Side chains at the interface of a minibinder and a SnoaL-like protein

The target is a SnoaL-like domain-containing protein from Actinomycetes: MTKQQVISRPRGLINHRSTGSSPNSGAHRLYKRWITELWAGRRVAGELVAPDFVGHWPTRDVRGPDGLQAEVDRMHLALKELAFVLEVGPVVDGDMIAARWIATGAGEGGPVRYTGNDLLRVADGKIVEYWSGATRS

The starting design is a minibinder of 76 residues: MSIEELLEELKNNPDYRYLYDLYIEMKNSDEKLGFSDEDFKRIALAFQRGDKEEQNRILPEKVKRFIRRYLEKFPF

In silico complex, binder last:
């Protein structure tokens, strides 16, 4: 703890973690819940995102906690056994989170697999903006 | 509320517009789903509430498969 405060005094010794937050930062905890709770189908959007949240999907913007929860619920309705796992990250720098995930599910024609890169912006302990980047693989 | 009022709400709410599109697809389908406007009202409410247990309870399997086939065309 005091090591990080001491580092603010030496010039050029912004430790390698000051540009990438510690693994236990608030942003890391928010993203963990994003992938392991929200996208697992738990109704937690209102706990994770701000009231003025905006998510950028390819076809439309998704707004607010209720809009986000509705989009997650729609995906789980569309694909049986939809499950997300984290592949890379999260990486946190300032107010930004980046991560990569794998999603699997059962379509009516057999198993399906997607990958995606998440980009999120955090403010005041909440996710305020999200950019969707999913690809079928 | 009437089915017409519900459909107008769904059509104009981006979060649930897909339910309006689903209703149109079901009404235009050659499949004999046996699915009334009153059944759709209950389903739309359950979807809006995120009530997965109610969704499963009130939908015949034939209708559930129809819904999944339609929605999986547009998963993301």
């Amino acid at each position: 703890m005091t090591k990080q405060q001491v580092i603010s005094r030496p010039r050029g010794l912004i430790n390698h973690r000051s540009t990438g937050s510690s693994p236990n930062s608030g942003a890391h905890r928010l993203y963990k819940r994003w992938i392991t709770e929200l996208w697992a189908g738990r109704r937690v959007a209102g706990e994770l995102v701000a009231p003025d949240f905006v998510g950028h999907w390819p076809t439309r913007d998704v707004r607010g906690p209720d809009g986000l929860q509705a989009e997650v619920d729609r995906m789980h309705l569309a694909l049986k056994e939809l499950a997300f796992v984290l592949e890379v990250g999260p990486v946190v720098d300032g107010d930004m989170i980046a991560a990569r995930w794998i999603a699997t599910g059962a379509g009516e024609g057999g198993p399906v697999r997607y990958t995606g890169n998440d980009l999120l912006r955090v403010a005041d302990g909440k996710i305020v903006e999200y950019w969707s980047g999913a690809t079928r693989s | 509320m009437s089915i017409e009022e519900l459909l107008e709400e769904l059509k104009n709410n981006p979060d649930y517009r897909y339910l309006y599109d689903l209703y149109i697809e079901m009404k235009n389908s050659d499949e004999k789903l046996g699915f009334s406007d009153e059944d759709f009202k209950r389903i739309a409410l359950a979807f809006q509430r995120g009530d997965k247990e109610e969704q499963n309870r009130i939908l015949p399997e034939k209708v559930k498969r129809f819904i999944r086939r339609y929605l999986e065309k547009f998963p993301f």

The site centers on a helical stretch of the target that includes Ala70, Arg74, Met75, Leu77 and Ala78. Nearby lie the target's nonpolar and aromatic Leu79, Leu82, Phe84, Trp101 and Tyr114, along with its charged Arg60, Lys80 and Glu108. The binder faces this surface mainly with its fifth helix, its tail and the segment around Asp15.

All structures and outcomes here are computed predictions rather than measurements, and real binding may differ. Each mutant carries one replacement and is compared with the current lead, which at first is the starting design.

What happens in the binder's tail when we change Pro75 to Ala?

Result: The mutant is a far better predicted binder and becomes the current lead. Proline rests against target Tyr114, whereas alanine meets target Leu79. Binder Glu72 and Phe76 also gain contact with Leu79, and Phe76 reaches target Leu82. Removing the rigid proline ring may let the tail settle more closely.

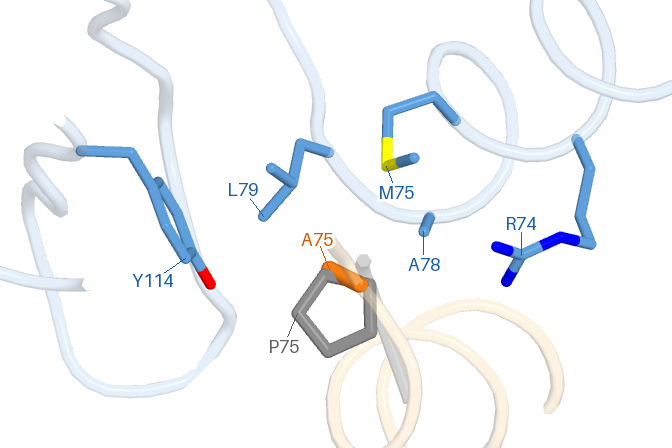
Pro75 to Ala, with the old side chain gray, the new one orange and target residues, including Leu79 and Tyr114, blue. Throughout, dashed lines are the polar contacts of just the one model drawn; the discussion ignores those that don't recur across predictions.

How does a flexible side chain fare at the binder's tip, with Phe76 to Met?

Result: The replacement is expected to reduce affinity. Phenylalanine sits among target Met75, Leu79, Leu82, Phe84, Trp101, Tyr114 and Ala134. Methionine loses Leu79, Trp101 and Ala134, which suggests that a slender chain fills this hydrophobic pocket less fully than a ring.

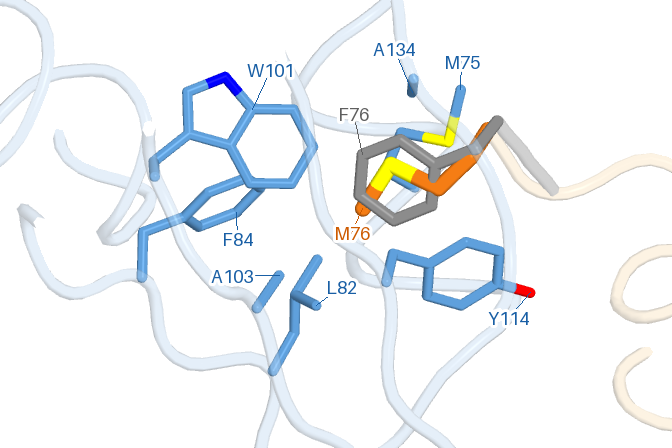
Phe76 to Met, with target Met75, Phe84, Trp101 and Tyr114.

In the binder's fifth helix, what follows from Arg68 to Thr?

Result: This is predicted to be damaging. Arginine lies against target Lys80, a like charge, but forms a salt bridge with target Glu108. Threonine gives up both and touches target Gly107, while binder Lys52 gains a hydrogen bond to the backbone of target Gly41. The bridge seems worth more than the relief from repulsion.

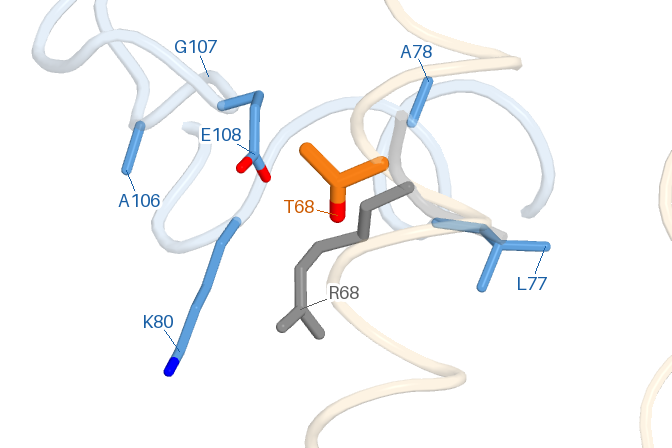
Arg68 to Thr, with target Lys80, Gly107 and Glu108.

What if the binder ends in a branched side chain, through Phe76 to Leu?

Result: The mutant is a poorer predicted binder. Of the target pocket that surrounds phenylalanine, leucine retains only Tyr114. Hydrophobic character alone is apparently not enough without the reach and flat face of the ring.

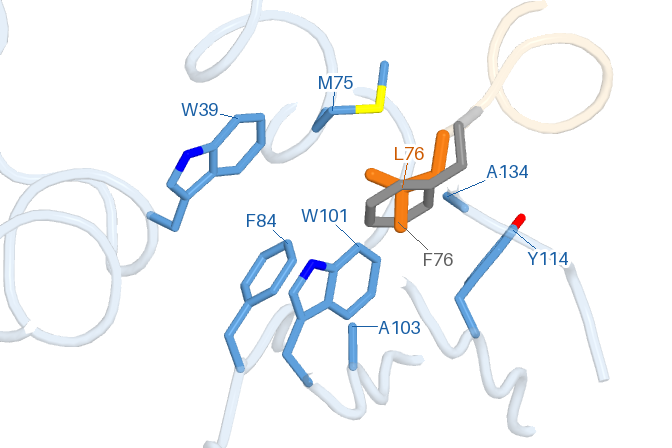
Phe76 to Leu, with target Met75, Phe84, Trp101 and Tyr114.

What does an added hydroxyl do in the binder's fifth helix, with Phe74 to Tyr?

Result: A large drop in affinity is expected. Both residues make a hydrogen bond from their backbone to target Arg74. Elsewhere, binder Ala75 loses target Leu79 and binder Asp15 gains target Gly67, but these small shifts do not readily explain so large a loss.

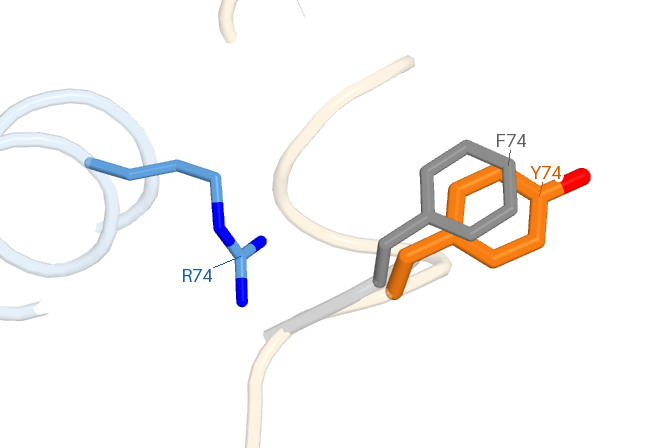
Phe74 to Tyr, with target Arg74.

In the binder's early loop, how does Asp15 to Leu turn out?

Result: It is predicted to be severely damaging. Aspartate forms a salt bridge with target Arg60, and with leucine the binder can no longer be placed reliably on the target. The charge pair, which leucine cannot make, may help position this loop.

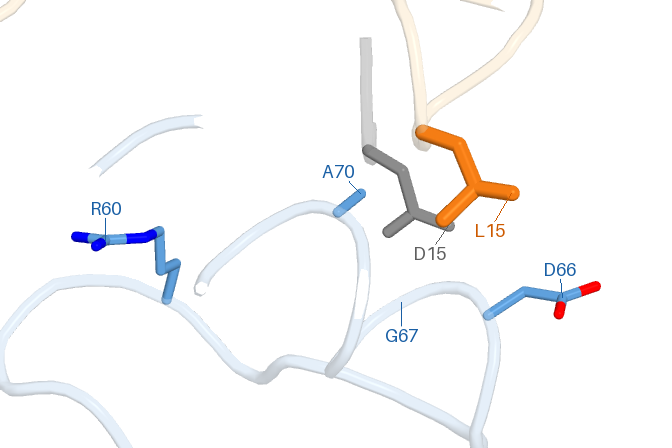
Asp15 to Leu, with target Arg60, Asp66, Gly67 and Ala70.

And one residue along the same loop, what about Tyr16 to His?

Result: This mutant is a far poorer predicted binder. Tyrosine lies against target Ala70, while the histidine version has no dependable modelled arrangement. A smaller, more polar ring may cover the alanine's methyl group less well.

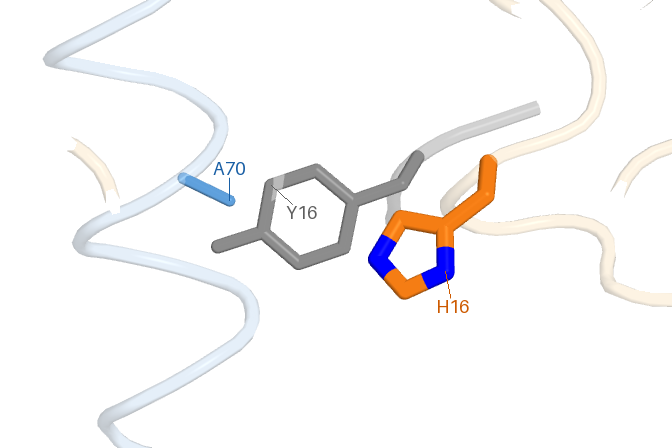
Tyr16 to His, with target Ala70.

What comes of trading charge for a ring in the binder's fifth helix, with Glu72 to Phe?

Result: The replacement is expected to enhance affinity, and it joins Ala75 in the current lead. Glutamate touches target Leu79 and Gly107 and hydrogen bonds to the backbone of target Glu108. Phenylalanine loses that bond but lies against the same residues and adds target Val112. The extra nonpolar contact probably outweighs the lost bond.

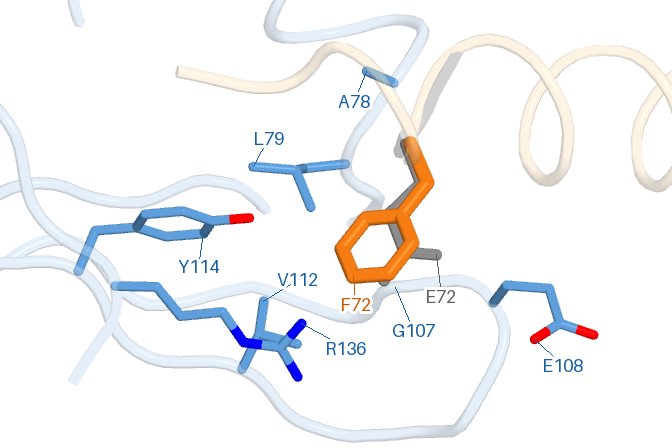
Glu72 to Phe, with target Leu79, Gly107, Glu108 and Val112.

Back in the binder's tail, what would you expect from Ala75 to Ser?

Result: It is predicted to be strongly damaging. Serine exchanges alanine's contact with target Leu79 for one with target Met75 and a hydrogen bond to target Tyr114. Binder Phe76 meanwhile loses target Leu82, so the new bond may come at the price of a less well seated tail.

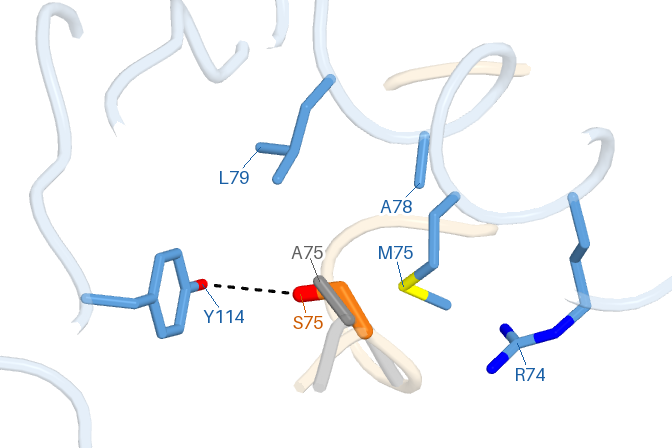
Ala75 to Ser, with target Met75, Leu79 and Tyr114.

How does a longer acid behave in the binder's early loop, with Asp15 to Glu?

Result: Predicted affinity falls steeply. Aspartate pairs with target Arg60, yet glutamate, despite the same charge, leaves the binder's placement uncertain. Taken with the leucine mutant, this suggests that the position needs both the charge and the short reach of aspartate.

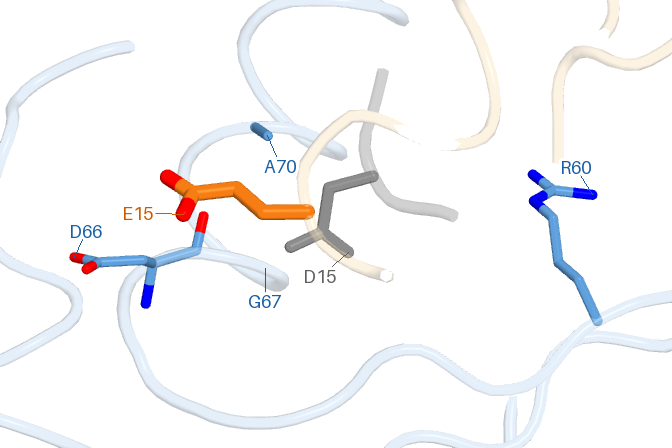
Asp15 to Glu, with target Arg60, Asp66, Gly67 and Ala70.

What if the ring in the binder's fifth helix grows, from Phe72 to Trp?

Result: The mutant is a much poorer predicted binder. Tryptophan keeps target Gly107, Glu108 and Val112 and reaches target Arg136, but leaves target Leu79. Binder Ile67 gains contact with target Leu77. The bulkier ring may be unable to sit where phenylalanine does.

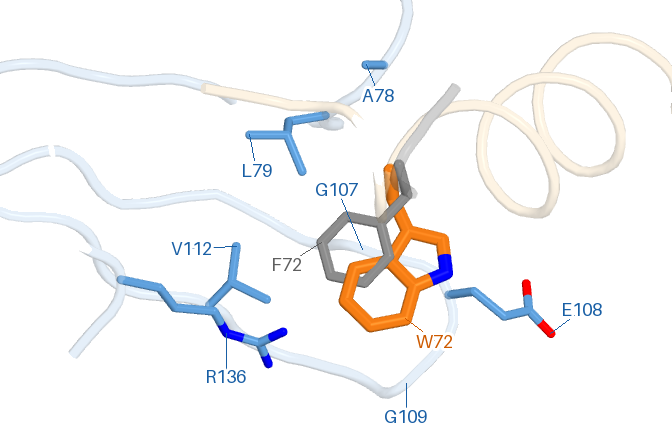
Phe72 to Trp, with target Leu79, Glu108, Val112 and Arg136.

How does a ring fare one turn earlier in that helix, with Arg69 to Phe?

Result: This is expected to reduce affinity greatly. Arginine lies alongside target Glu108, and the phenylalanine mutant yields no trustworthy model of the complex. A bulky nonpolar group may be ill suited to a place beside that acid.

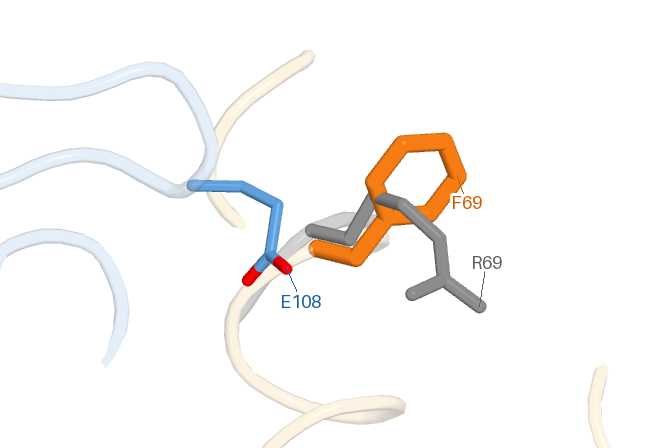
Arg69 to Phe, with target Glu108.

What does a charge do at the binder's tip, with Phe76 to Lys?

Result: The replacement is predicted to be highly damaging. Lysine makes no lasting contact with the target pocket that holds phenylalanine, and binder Ala75 loses target Leu79. The cost of burying a charge among hydrophobic residues is a likely reason.

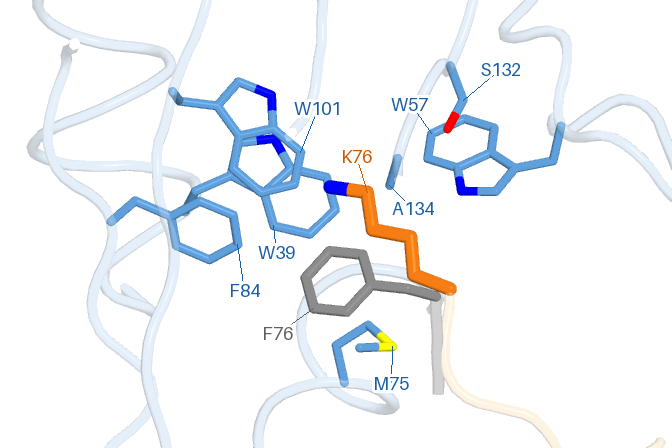
Phe76 to Lys, with target Met75, Phe84, Trp101 and Ala134.

Turning to the binder's third helix, what about Ile43 to Phe?

Result: It is predicted to be advantageous, so the current lead now carries Phe43, Phe72 and Ala75. Isoleucine has no consistent contact with the target, while the longer phenylalanine reaches target Leu77. Elsewhere, the backbone of binder Pro14 gains a hydrogen bond to target Arg60, binder Tyr18 gains one to the backbone of target Ala70, and binder Asp15 meets target Gly67, although binder Ala75 loses target Leu79. The benefit may come from both the new ring contact and a small reseating of the binder.

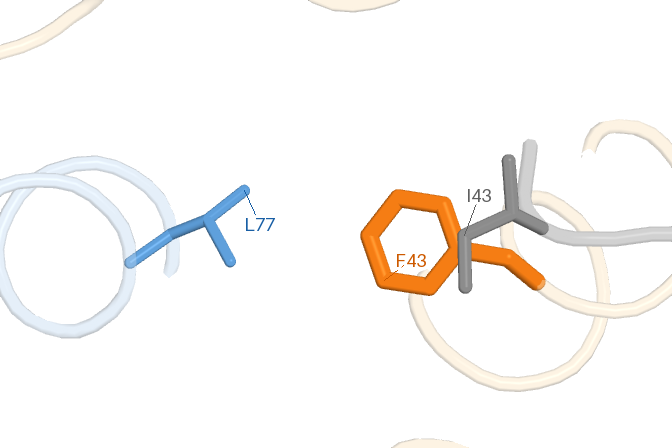
Ile43 to Phe, with target Leu77.

What happens in the binder's fifth helix with Phe74 to Trp?

Result: The change is predicted to be tolerated, with no clear gain, and the current lead keeps Phe74. The backbone hydrogen bond to target Arg74 persists, while binder Phe72 loses target Gly107. Since tryptophan is accommodated, size alone is unlikely to explain the tyrosine outcome.

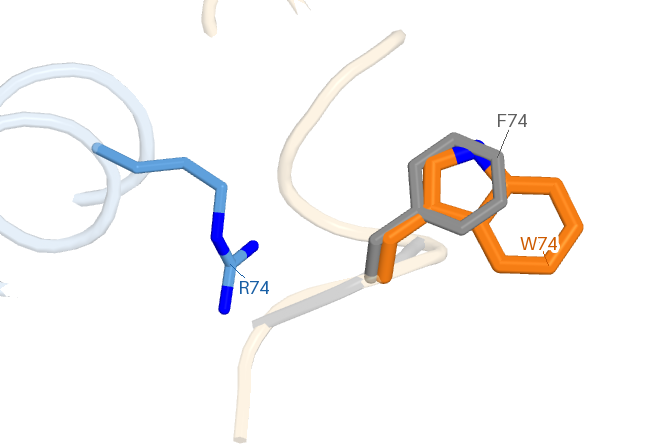
Phe74 to Trp, with target Arg74.

In the same helix, what is the effect of Leu71 to His?

Result: A far poorer predicted binder emerges. Leucine nestles against target Leu77 and Ala78, whereas histidine only grazes Ala78. Binder Arg68 loses both Ala78 and its salt bridge to target Glu108, and binder Phe72 loses target Leu79. A polar ring on this nonpolar patch seems to unsettle the surrounding helix contacts.

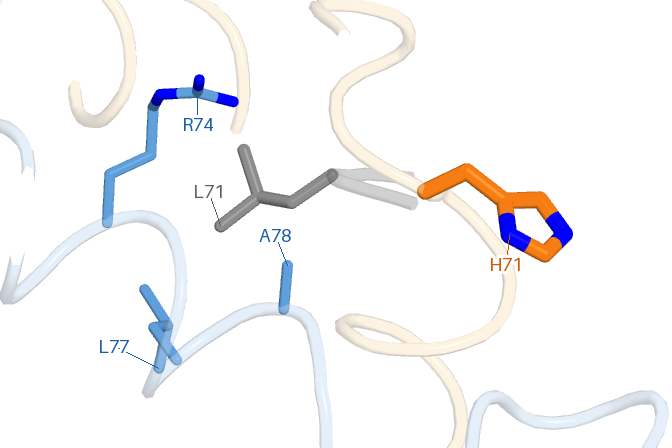
Leu71 to His, with target Arg74, Leu77 and Ala78.

How does a short, neutral amide do in that helix, with Arg69 to Asn?

Result: Expected affinity is about unchanged, and the replacement is not carried forward. Asparagine only brushes target Glu108, where arginine makes fuller contact, and binder Ala75 regains target Leu79. Set beside the phenylalanine mutant, this suggests that polarity matters more here than positive charge.

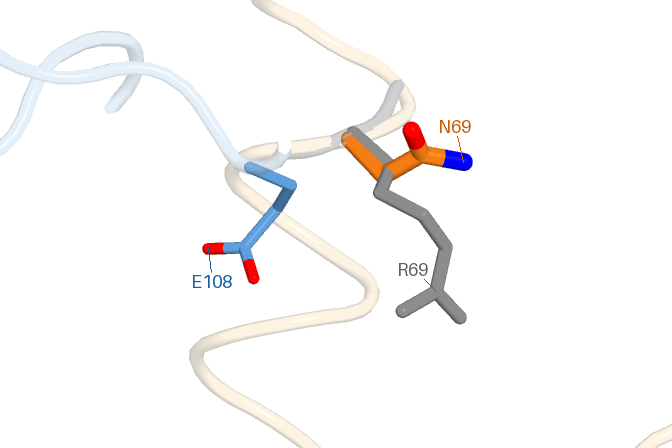
Arg69 to Asn, with target Glu108.

What if the binder's tail takes an acid, through Ala75 to Glu?

Result: This is predicted to be damaging. In the current lead, alanine sits lightly against target Arg74, Met75, Ala78, Leu79 and Tyr114. Glutamate makes a backbone hydrogen bond to Arg74, but binder Phe74 loses its own. Binder Asp15 also loses its salt bridge to target Arg60, and binder Phe72 leaves target Gly107. Making room for a larger, charged group may shift the whole binder.

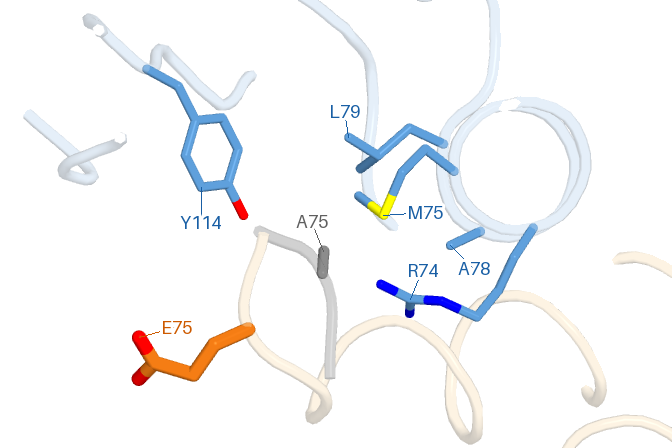
Ala75 to Glu, with target Arg74, Met75, Leu79 and Tyr114.

In the binder's third helix, what follows from Arg49 to Val?

Result: It is predicted to be tolerated without benefit, so the current lead stands. Either side chain has only glancing contact with target Arg43, which fits a position at the margin of the interface.

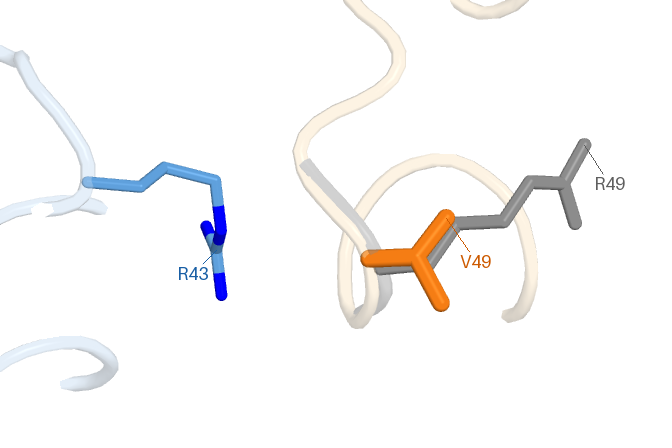
Arg49 to Val, with target Arg43.

The best design of the series combines Ile43 to Phe, Glu72 to Phe and Pro75 to Ala. It is a far better predicted binder than the start, and its interface is modelled with confidence.

Its sequence is: MSIEELLEELKNNPDYRYLYDLYIEMKNSDEKLGFSDEDFKRFALAFQRGDKEEQNRILPEKVKRFIRRYLFKFAF

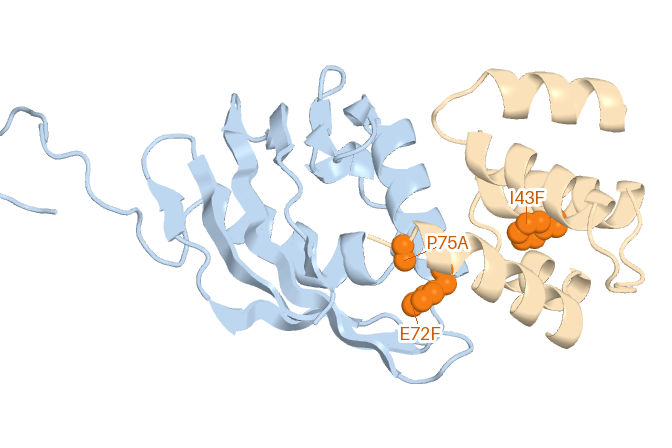
The whole final complex, with the target pale blue, the binder pale orange and the side chains that differ from the start as orange spheres.

What, then, does this target want from a binder? The predictions favor nonpolar side chains of well-matched shape. Binder Phe76 fills the pocket around target Met75, Phe84 and Trp101, where methionine and leucine fall short and lysine does far worse. Binder Leu71 and Phe43 cover target Leu77, and binder Phe72 spans target Leu79 and Val112. At binder position 75, small, nonpolar alanine is preferred over proline, serine and glutamate.

Around that core, the predictions favor keeping binder Asp15 paired with target Arg60, binder Arg68 paired with target Glu108, and binder Tyr16 against target Ala70. The binder has some freedom elsewhere: position 49 accepts arginine or valine, 69 accepts arginine or asparagine, and 74 accepts phenylalanine or tryptophan. The predictions argue against leucine at 15, histidine at 16 or 71, and phenylalanine at 69. They also warn against trusting chemical resemblance, since Asp15 to Glu, Phe72 to Trp, Phe74 to Tyr and Ala75 to Ser all look mild and all bring large losses in predicted binding.